Interviewer: The target is an anti-sigma factor antagonist from Pontibacter.

Its sequence is: MKQFDVTTEQLGEIAIVRLKGELDASTSPVADTAMSEALKSTSKAVLIDCSALTYISSAGLGAVLSTYHDCNHRSVQLFLYGLQPKIKSVLNILGLEKVIPIATTEKEALYAVNGKAL

The starting minibinder is: SSSEELREFYREMARIAFEFLEYEAGSEEDKEEIREFYKELRDILRYLIERTDDPPMKKYLKSLLEKVEKELQ

Predicted starting complex, target first:
């Protein structure tokens, strides 16, 4: 049985939601709750750590898009990072890389959100 | 419409887009079913464009709608 884990870390005004495993219809409610709570607890940005995310279904993508919508309504940035090649390809084919900010690493995502030199 | 309704439309957009991607990767099955996916996606996109005030998302949705409408010609 494949496990799905989500953890949340608060870094000042930035929340980091770390996804591990497969994000599908059975796991997207847990992920959606975590992303929603992260948004409520931050004023600047929500970062989604996708480095351990191995699969995303339509339900999973729907949860991410819904979170993007909510973030924009609250003037909070949403960043994804660490996307594995297969998942990044899905987003690219759908053209969503033009909408959802994507970074390669956590360091790059934090730099982009803060607009600061290291 | 409510924030919850918009969230549901984004879920539906994702569902239809993924079904289309899986269809393209698997095999040609039914051209009429593909057209029905495009029609559903078109209607969802029109709804979202009218209610989304985020410029990057609105531009994306309009670009996707243009592609979908071209396929339905």
């Amino acid at each position: 049985m494949k496990q799905f884990d989500v953890t949340t870390e608060q870094l000042g005004e930035i929340a980091i939601v770390r996804l591990k495993g497969e994000l599908d219809a059975s796991t997207s409610p847990v992920a959606d709750t975590a992303m929603s709570e992260a948004l409520k607890s931050t004023s600047k940005a929500v970062l989604i750590d996708c480095s351990a995310l191995t699969y995303i279904s339509s339900a999973g993508l729907g949860a991410v898009l819904s979170t993007y919508h909510d973030c924009n309504h609250r003037s909070v940035q949403l960043f994804l990072y660490g996307l594995q090649p297969k998942i990044k390809s899905v987003l690219n084919i759908l053209g969503l890389e033009k909408v959802i900010p994507i970074a390669t690493t956590e360091k790059e995502a934090l730099y982009a959100v803060n607009g600061k030199a290291l | 419409s409510s924030s919850e309704e918009l969230r549901e439309f984004y879920r539906e957009m994702a569902r239809i887009a993924f079904e289309f991607l899986e269809y393209e990767a698997g095999s040609e099955e039914d051209k009429e079913e593909i057209r029905e996916f495009y029609k559903e996606l078109r209607d969802i996109l029109r709804y979202l464009i009218e209610r989304t005030d985020d410029p990057p998302m609105k531009k994306y949705l309009k670009s996707l709608l243009e592609k979908v409408e071209k396929e339905l010609q």

All structures and binding changes here are computed predictions, not measurements.

How does the first design, with the binder edit A14H, compare with this starting reference?

Designer: It is predicted to bind worse. A14, on the binder's first helix, rests against target S58 and L61. With histidine there, the binder cannot be placed reliably, which suggests too little room for a ring.

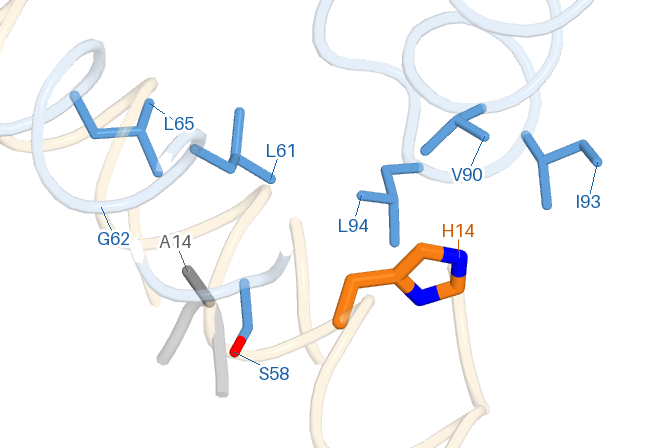
A14H overlaid on the reference pose near target S58 and L61, with the old side chain gray, the new one orange and target residues blue. Dashes in these pictures mark polar contacts in a single prediction; some don't hold up in repeat predictions, and the text doesn't count them.

Interviewer: What about R15E+Y23A+Y60H?

Designer: Predicted binding is worse. In the reference, Y60 on the third helix hydrogen-bonds to the backbone of target L94 and lies against L94, G95, L96 and V99. Binder R15 only grazes target S58, and binder Y23 has no lasting contact. Histidine may cover that hydrophobic patch poorly, but the new pose is uncertain and the edits cannot be separated.

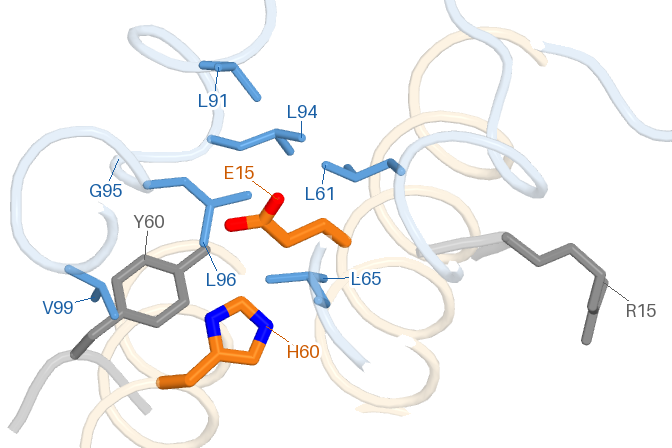
Y60H and R15E overlaid on the reference pose, with target L94, G95, L96 and V99.

Interviewer: What does S3Y do?

Designer: This design is predicted to bind better and becomes the reference. Near the start of the first helix, serine hardly reaches target H69 and D70. Tyrosine lies against both and against H73, with a hydrogen bond to D70 and a backbone hydrogen bond with H69. A ring with a polar tip seems well suited to this polar patch.

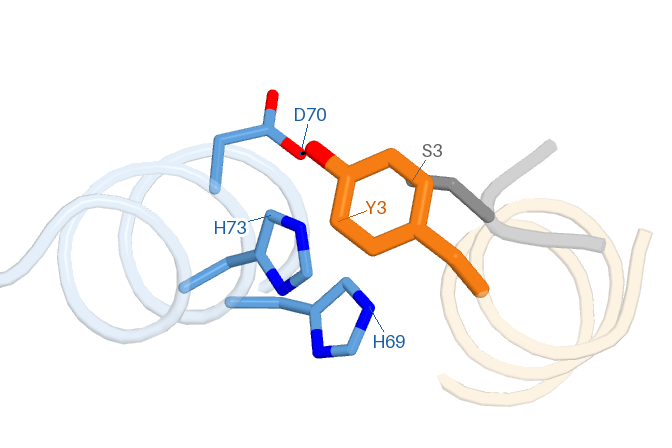
S3Y beside target H69, D70 and H73.

Interviewer: And F18Y+L21V?

Designer: The pair is predicted to bind worse. Both sit on the first helix. Tyrosine retains phenylalanine's contacts with target S57, S58 and V90 and adds a hydrogen bond to the I56 backbone, while valine, like leucine, meets target I93 and L94. The shorter valine may fit less snugly, but the contacts do not explain the loss.

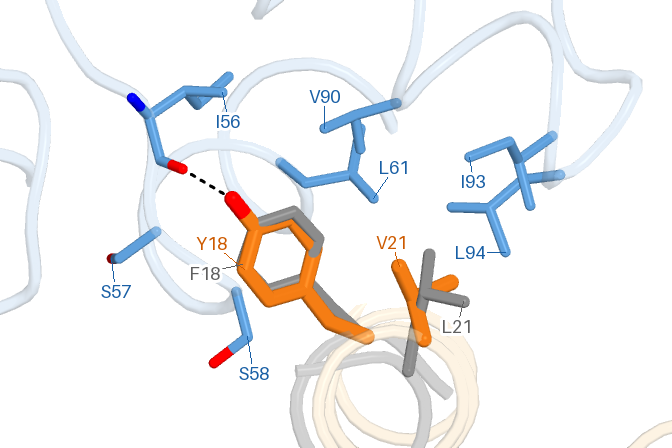
F18Y+L21V with target I56, S57, S58, V90, I93 and L94.

Interviewer: How does R11K fare?

Designer: It is predicted to bind worse. Lysine preserves this first-helix position's salt bridge to target D32 and its packing against G62 and S66, but loses arginine's hydrogen bond to S66. Arginine's branched tip is probably better at serving several partners at once.

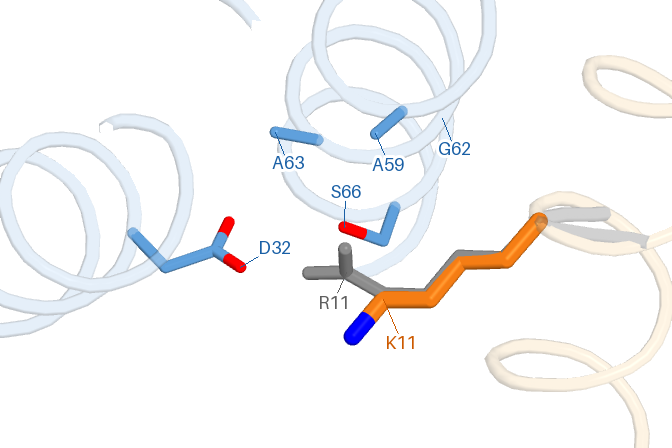
R11K with target D32, G62 and S66.

Interviewer: What happens with A17M+E19H?

Designer: Predicted binding is better, so both edits carry forward. On the first helix, alanine only brushes target L94, whereas methionine settles against it, and neighboring binder F18 picks up target L61. Binder position 19 has no stable contact either way. Added hydrophobic packing is the likelier cause, though neither edit is isolated.

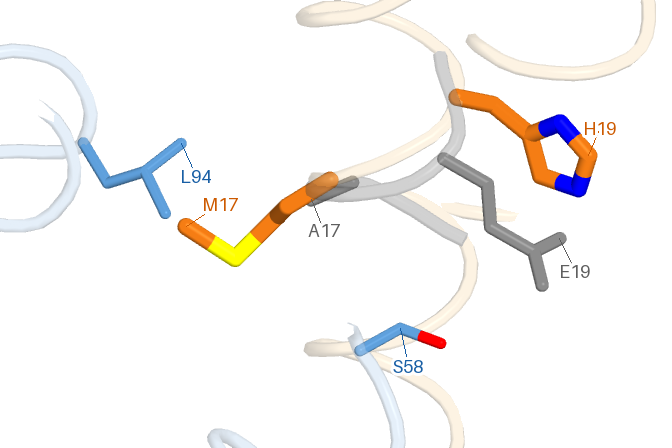
A17M+E19H with target S58 and L94.

Interviewer: What about R11K+R15E on this reference?

Designer: That design is predicted to bind worse. Lysine again keeps the salt bridge to target D32 and gives up the hydrogen bond to S66. Glutamate, a helical turn along, skims target S58 just as arginine does. Binder R7 gains a salt bridge to target D32, apparently without making up the difference.

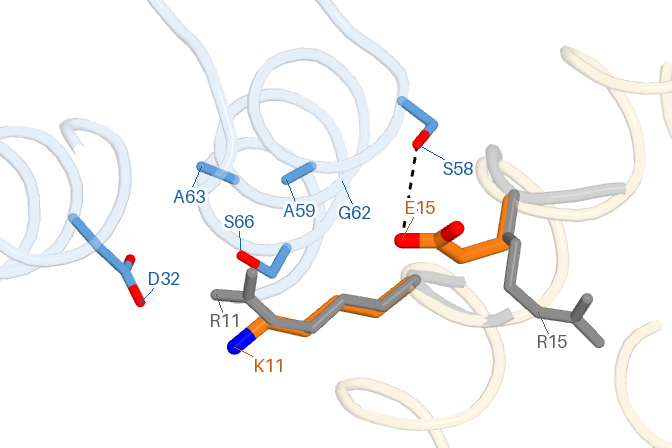
R11K+R15E with target D32, S58, G62 and S66.

Interviewer: And R15E+M17Y?

Designer: It is predicted to bind far worse, with no dependable pose. Binder M17 normally leans on target L94, and a rigid tyrosine ring may not fit where flexible methionine does. The charge reversal near target S58 could also contribute.

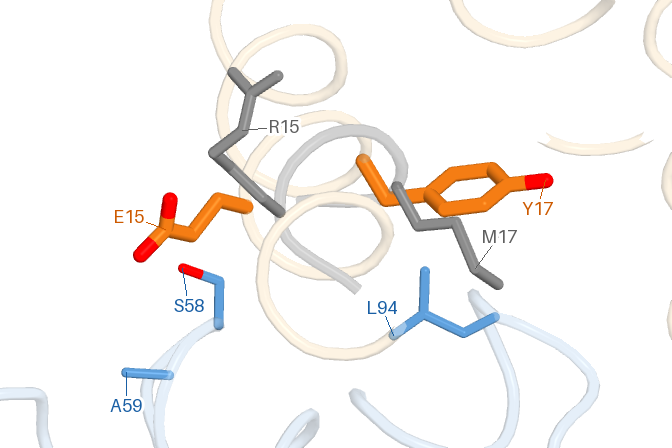
R15E+M17Y with target S58, A59 and L94.

Interviewer: What does F18Y do by itself?

Designer: Predicted binding is about the same, and the reference stays. Phenylalanine touches target I56, S57, S58, L61 and V90. Tyrosine keeps the packing with the serines and trades the rest for a hydrogen bond to the I56 backbone, seemingly an even exchange. That points toward L21V in the earlier pair's loss, although the reference differs.

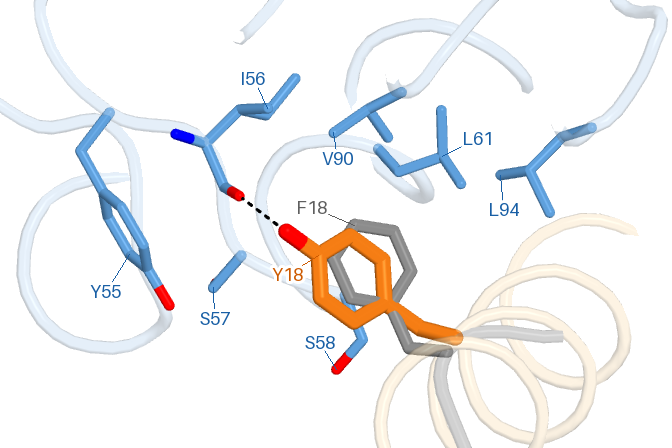
F18Y among target I56, S57, S58, L61 and V90.

Interviewer: And R15E by itself?

Designer: It is predicted to bind worse. Either side chain makes only glancing contact with target S58, so the contacts offer no explanation. Replacing a positive charge with a negative one might affect longer-range electrostatics or the binder's own helix. This edit may therefore account for part of the losses in the earlier designs containing it.

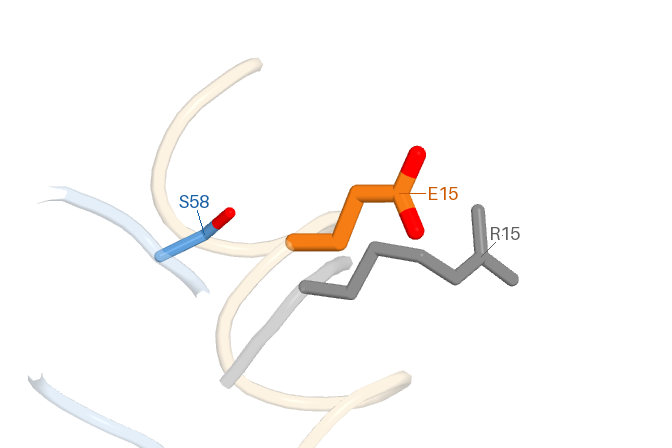
R15E near target S58.

Interviewer: How does F18Y+D30S+F37M compare?

Designer: Together these are predicted to bind better, and all enter the reference. Y18 hydrogen-bonds to the backbone of target I56 and rests against I56, S57 and S58, giving up L61 and V90. Binder positions 30, in a loop, and 37, on the second helix, have no persistent target contact before or after. Since F18Y alone is neutral, one or both of the others probably matter, perhaps by adjusting the binder's fold.

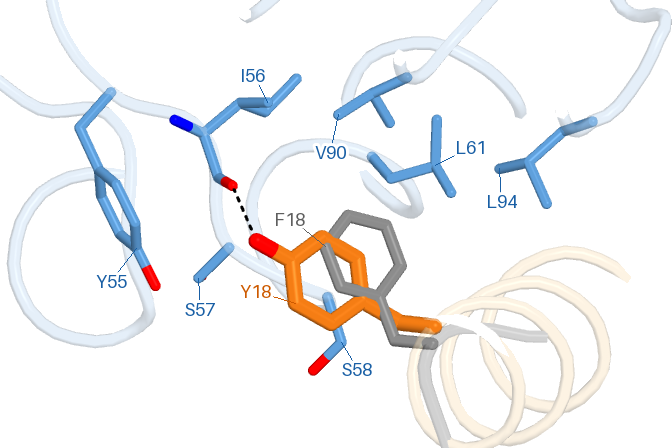
F18Y with target I56, S57, S58, L61 and V90.

Interviewer: What comes of R7W+R15Q+Y18L?

Designer: Predicted binding is far worse, and the binder's placement becomes unreliable. R7, on the first helix, forms a salt bridge with target D70 and lies along S66 and H69. Tryptophan cannot supply that charge, and leucine lacks the hydroxyl to bond with target I56. Either loss could matter, as could removing the charge near target S58.

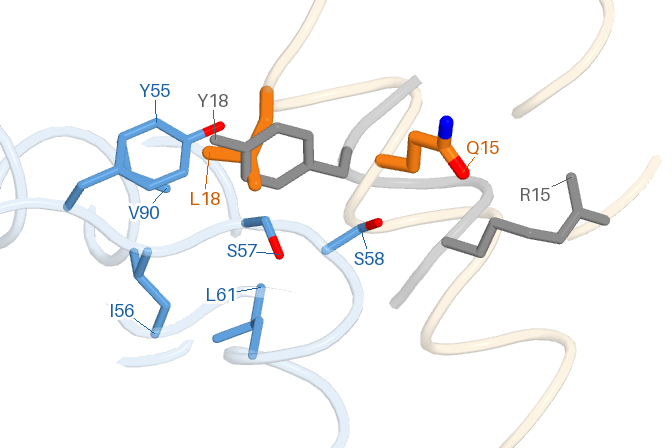
Y18L and R15Q with target I56, S57 and S58.

Interviewer: What about A14V+R15K+L21K?

Designer: This design is predicted to bind far worse, without a trustworthy pose. Valine adds bulk where alanine meets target L61, and L21K puts a charge where leucine covers the hydrophobic target residues I93 and L94. Both look more disruptive than R15K, which preserves the charge near target S58, but no single edit can be blamed.

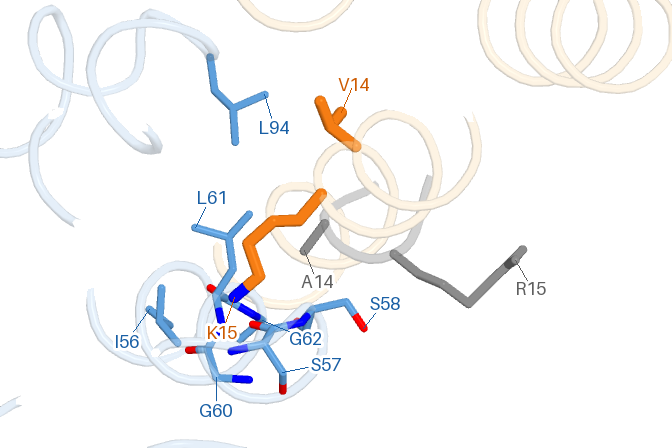
A14V and R15K overlaid on the reference pose, with target S58, L61 and G62.

Interviewer: How does L6M fare?

Designer: It is predicted to bind better and becomes the reference. Leucine and methionine both lie against target H69 from the first helix, so the contacts leave the gain unexplained. The unbranched methionine may simply adapt more closely to the histidine ring.

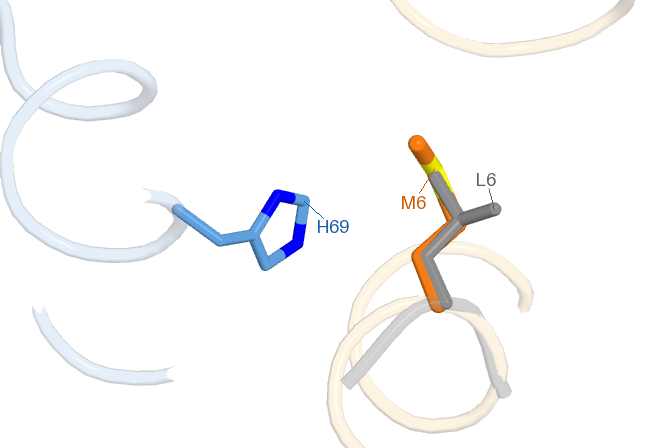
L6M beside target H69.

Interviewer: What does A14G do?

Designer: Predicted binding is essentially unchanged, so alanine stays. Glycine gives up firm contact with target L61 and only skims S58, L61, G62 and L65. Meanwhile binder Y10, R15 and M17 gain packing with target L65, S58 and L96, respectively, which may compensate. The position seems to accept shrinking more readily than growth.

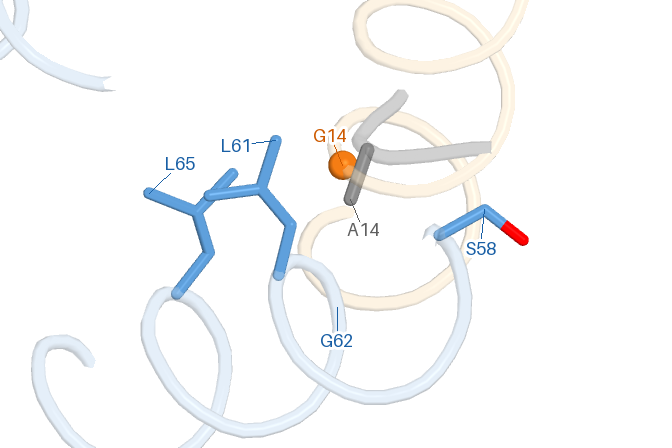
A14G with target S58, L61, G62 and L65.

Interviewer: And H19D?

Designer: It is predicted to bind about as well as the reference and is not kept. Neither residue at this first-helix position holds a target contact. Elsewhere, some packing is gained at target L61 and L65 and some lost at I56, S66 and I93, with no clear net effect.

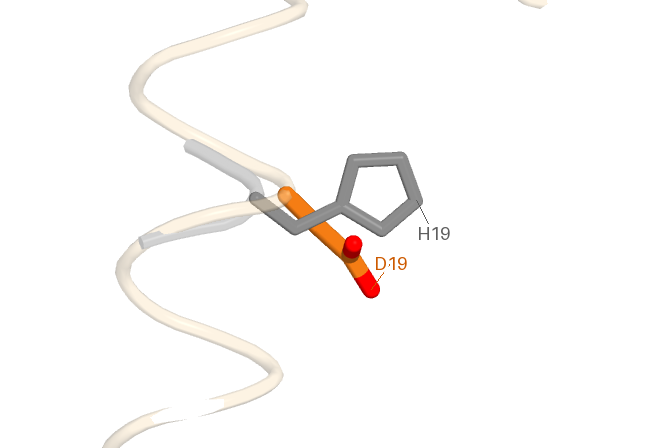
H19D, with no target residue near enough to be drawn.

Interviewer: What happens with R11K+M13F+P56I?

Designer: Predicted binding stays about level, and the reference stands. Lysine keeps the salt bridge to target D32 but loses the hydrogen bond and packing with S66. F13 on the first helix and I56 on the binder's third helix turn faint contacts into packing against target L65 and V99, respectively. Since R11K alone is unfavorable on an earlier reference, these hydrophobic additions may be offsetting it.

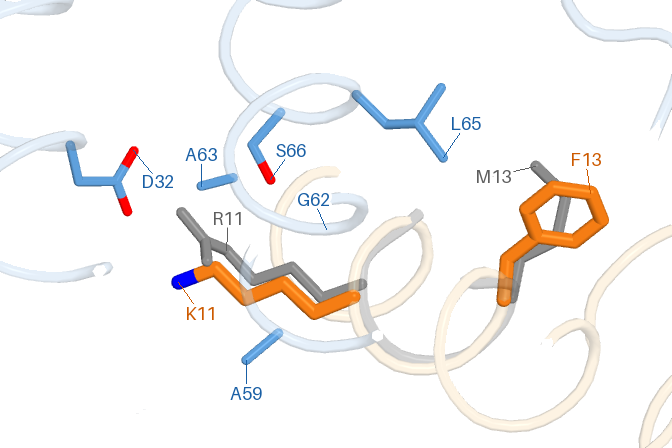
R11K and M13F with target D32, G62, L65 and S66.

Interviewer: Which design is best overall?

Designer: The one carrying S3Y+L6M+A17M+F18Y+E19H+D30S+F37M. It is predicted to bind far better than the start, with a confidently modelled interface.

Its sequence is: SSYEEMREFYREMARIMYHFLEYEAGSEESKEEIREMYKELRDILRYLIERTDDPPMKKYLKSLLEKVEKELQ

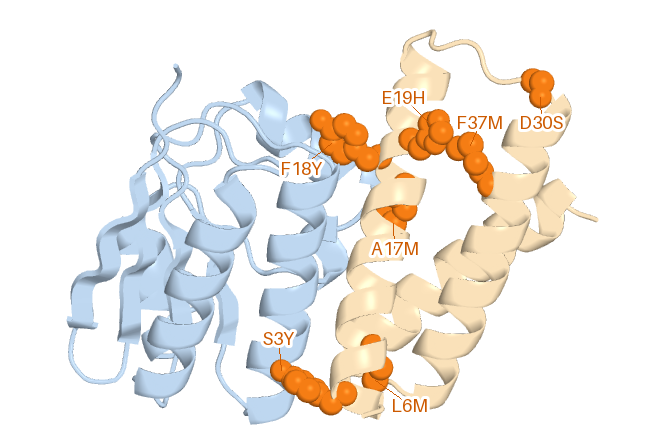
The whole final complex, with the target pale blue, the binder pale orange and side chains that differ from the start as orange spheres.

Interviewer: What does this target want from a binder?

Designer: The predictions favor a first helix that matches polar groups at one end and hydrophobic ones at the other. Binder Y3, M6 and Y10 gather around target H69, with tyrosine preferred to serine at 3 and methionine to leucine at 6. Arginines at 7 and 11 pair with target D70 and D32, and the latter also hydrogen-bonds to target S66.

Further along, they favor a small residue at binder position 14, hydrophobic chains such as M17 and L21 over the target's I93 and L94 patch, and phenylalanine or tyrosine at 18. Outside that helix, binder D54 and M57 engage target Y68, while binder Y60 covers target L96 and V99 and bonds to the L94 backbone.

The predictions argue against histidine at binder position 14, glutamate at 15 and lysine alone at 11. Tyrosine at 17, a shorter or charged residue at 21, and replacing R7, Y60 or the ring at 18 also look risky, though that evidence comes only from combined edits.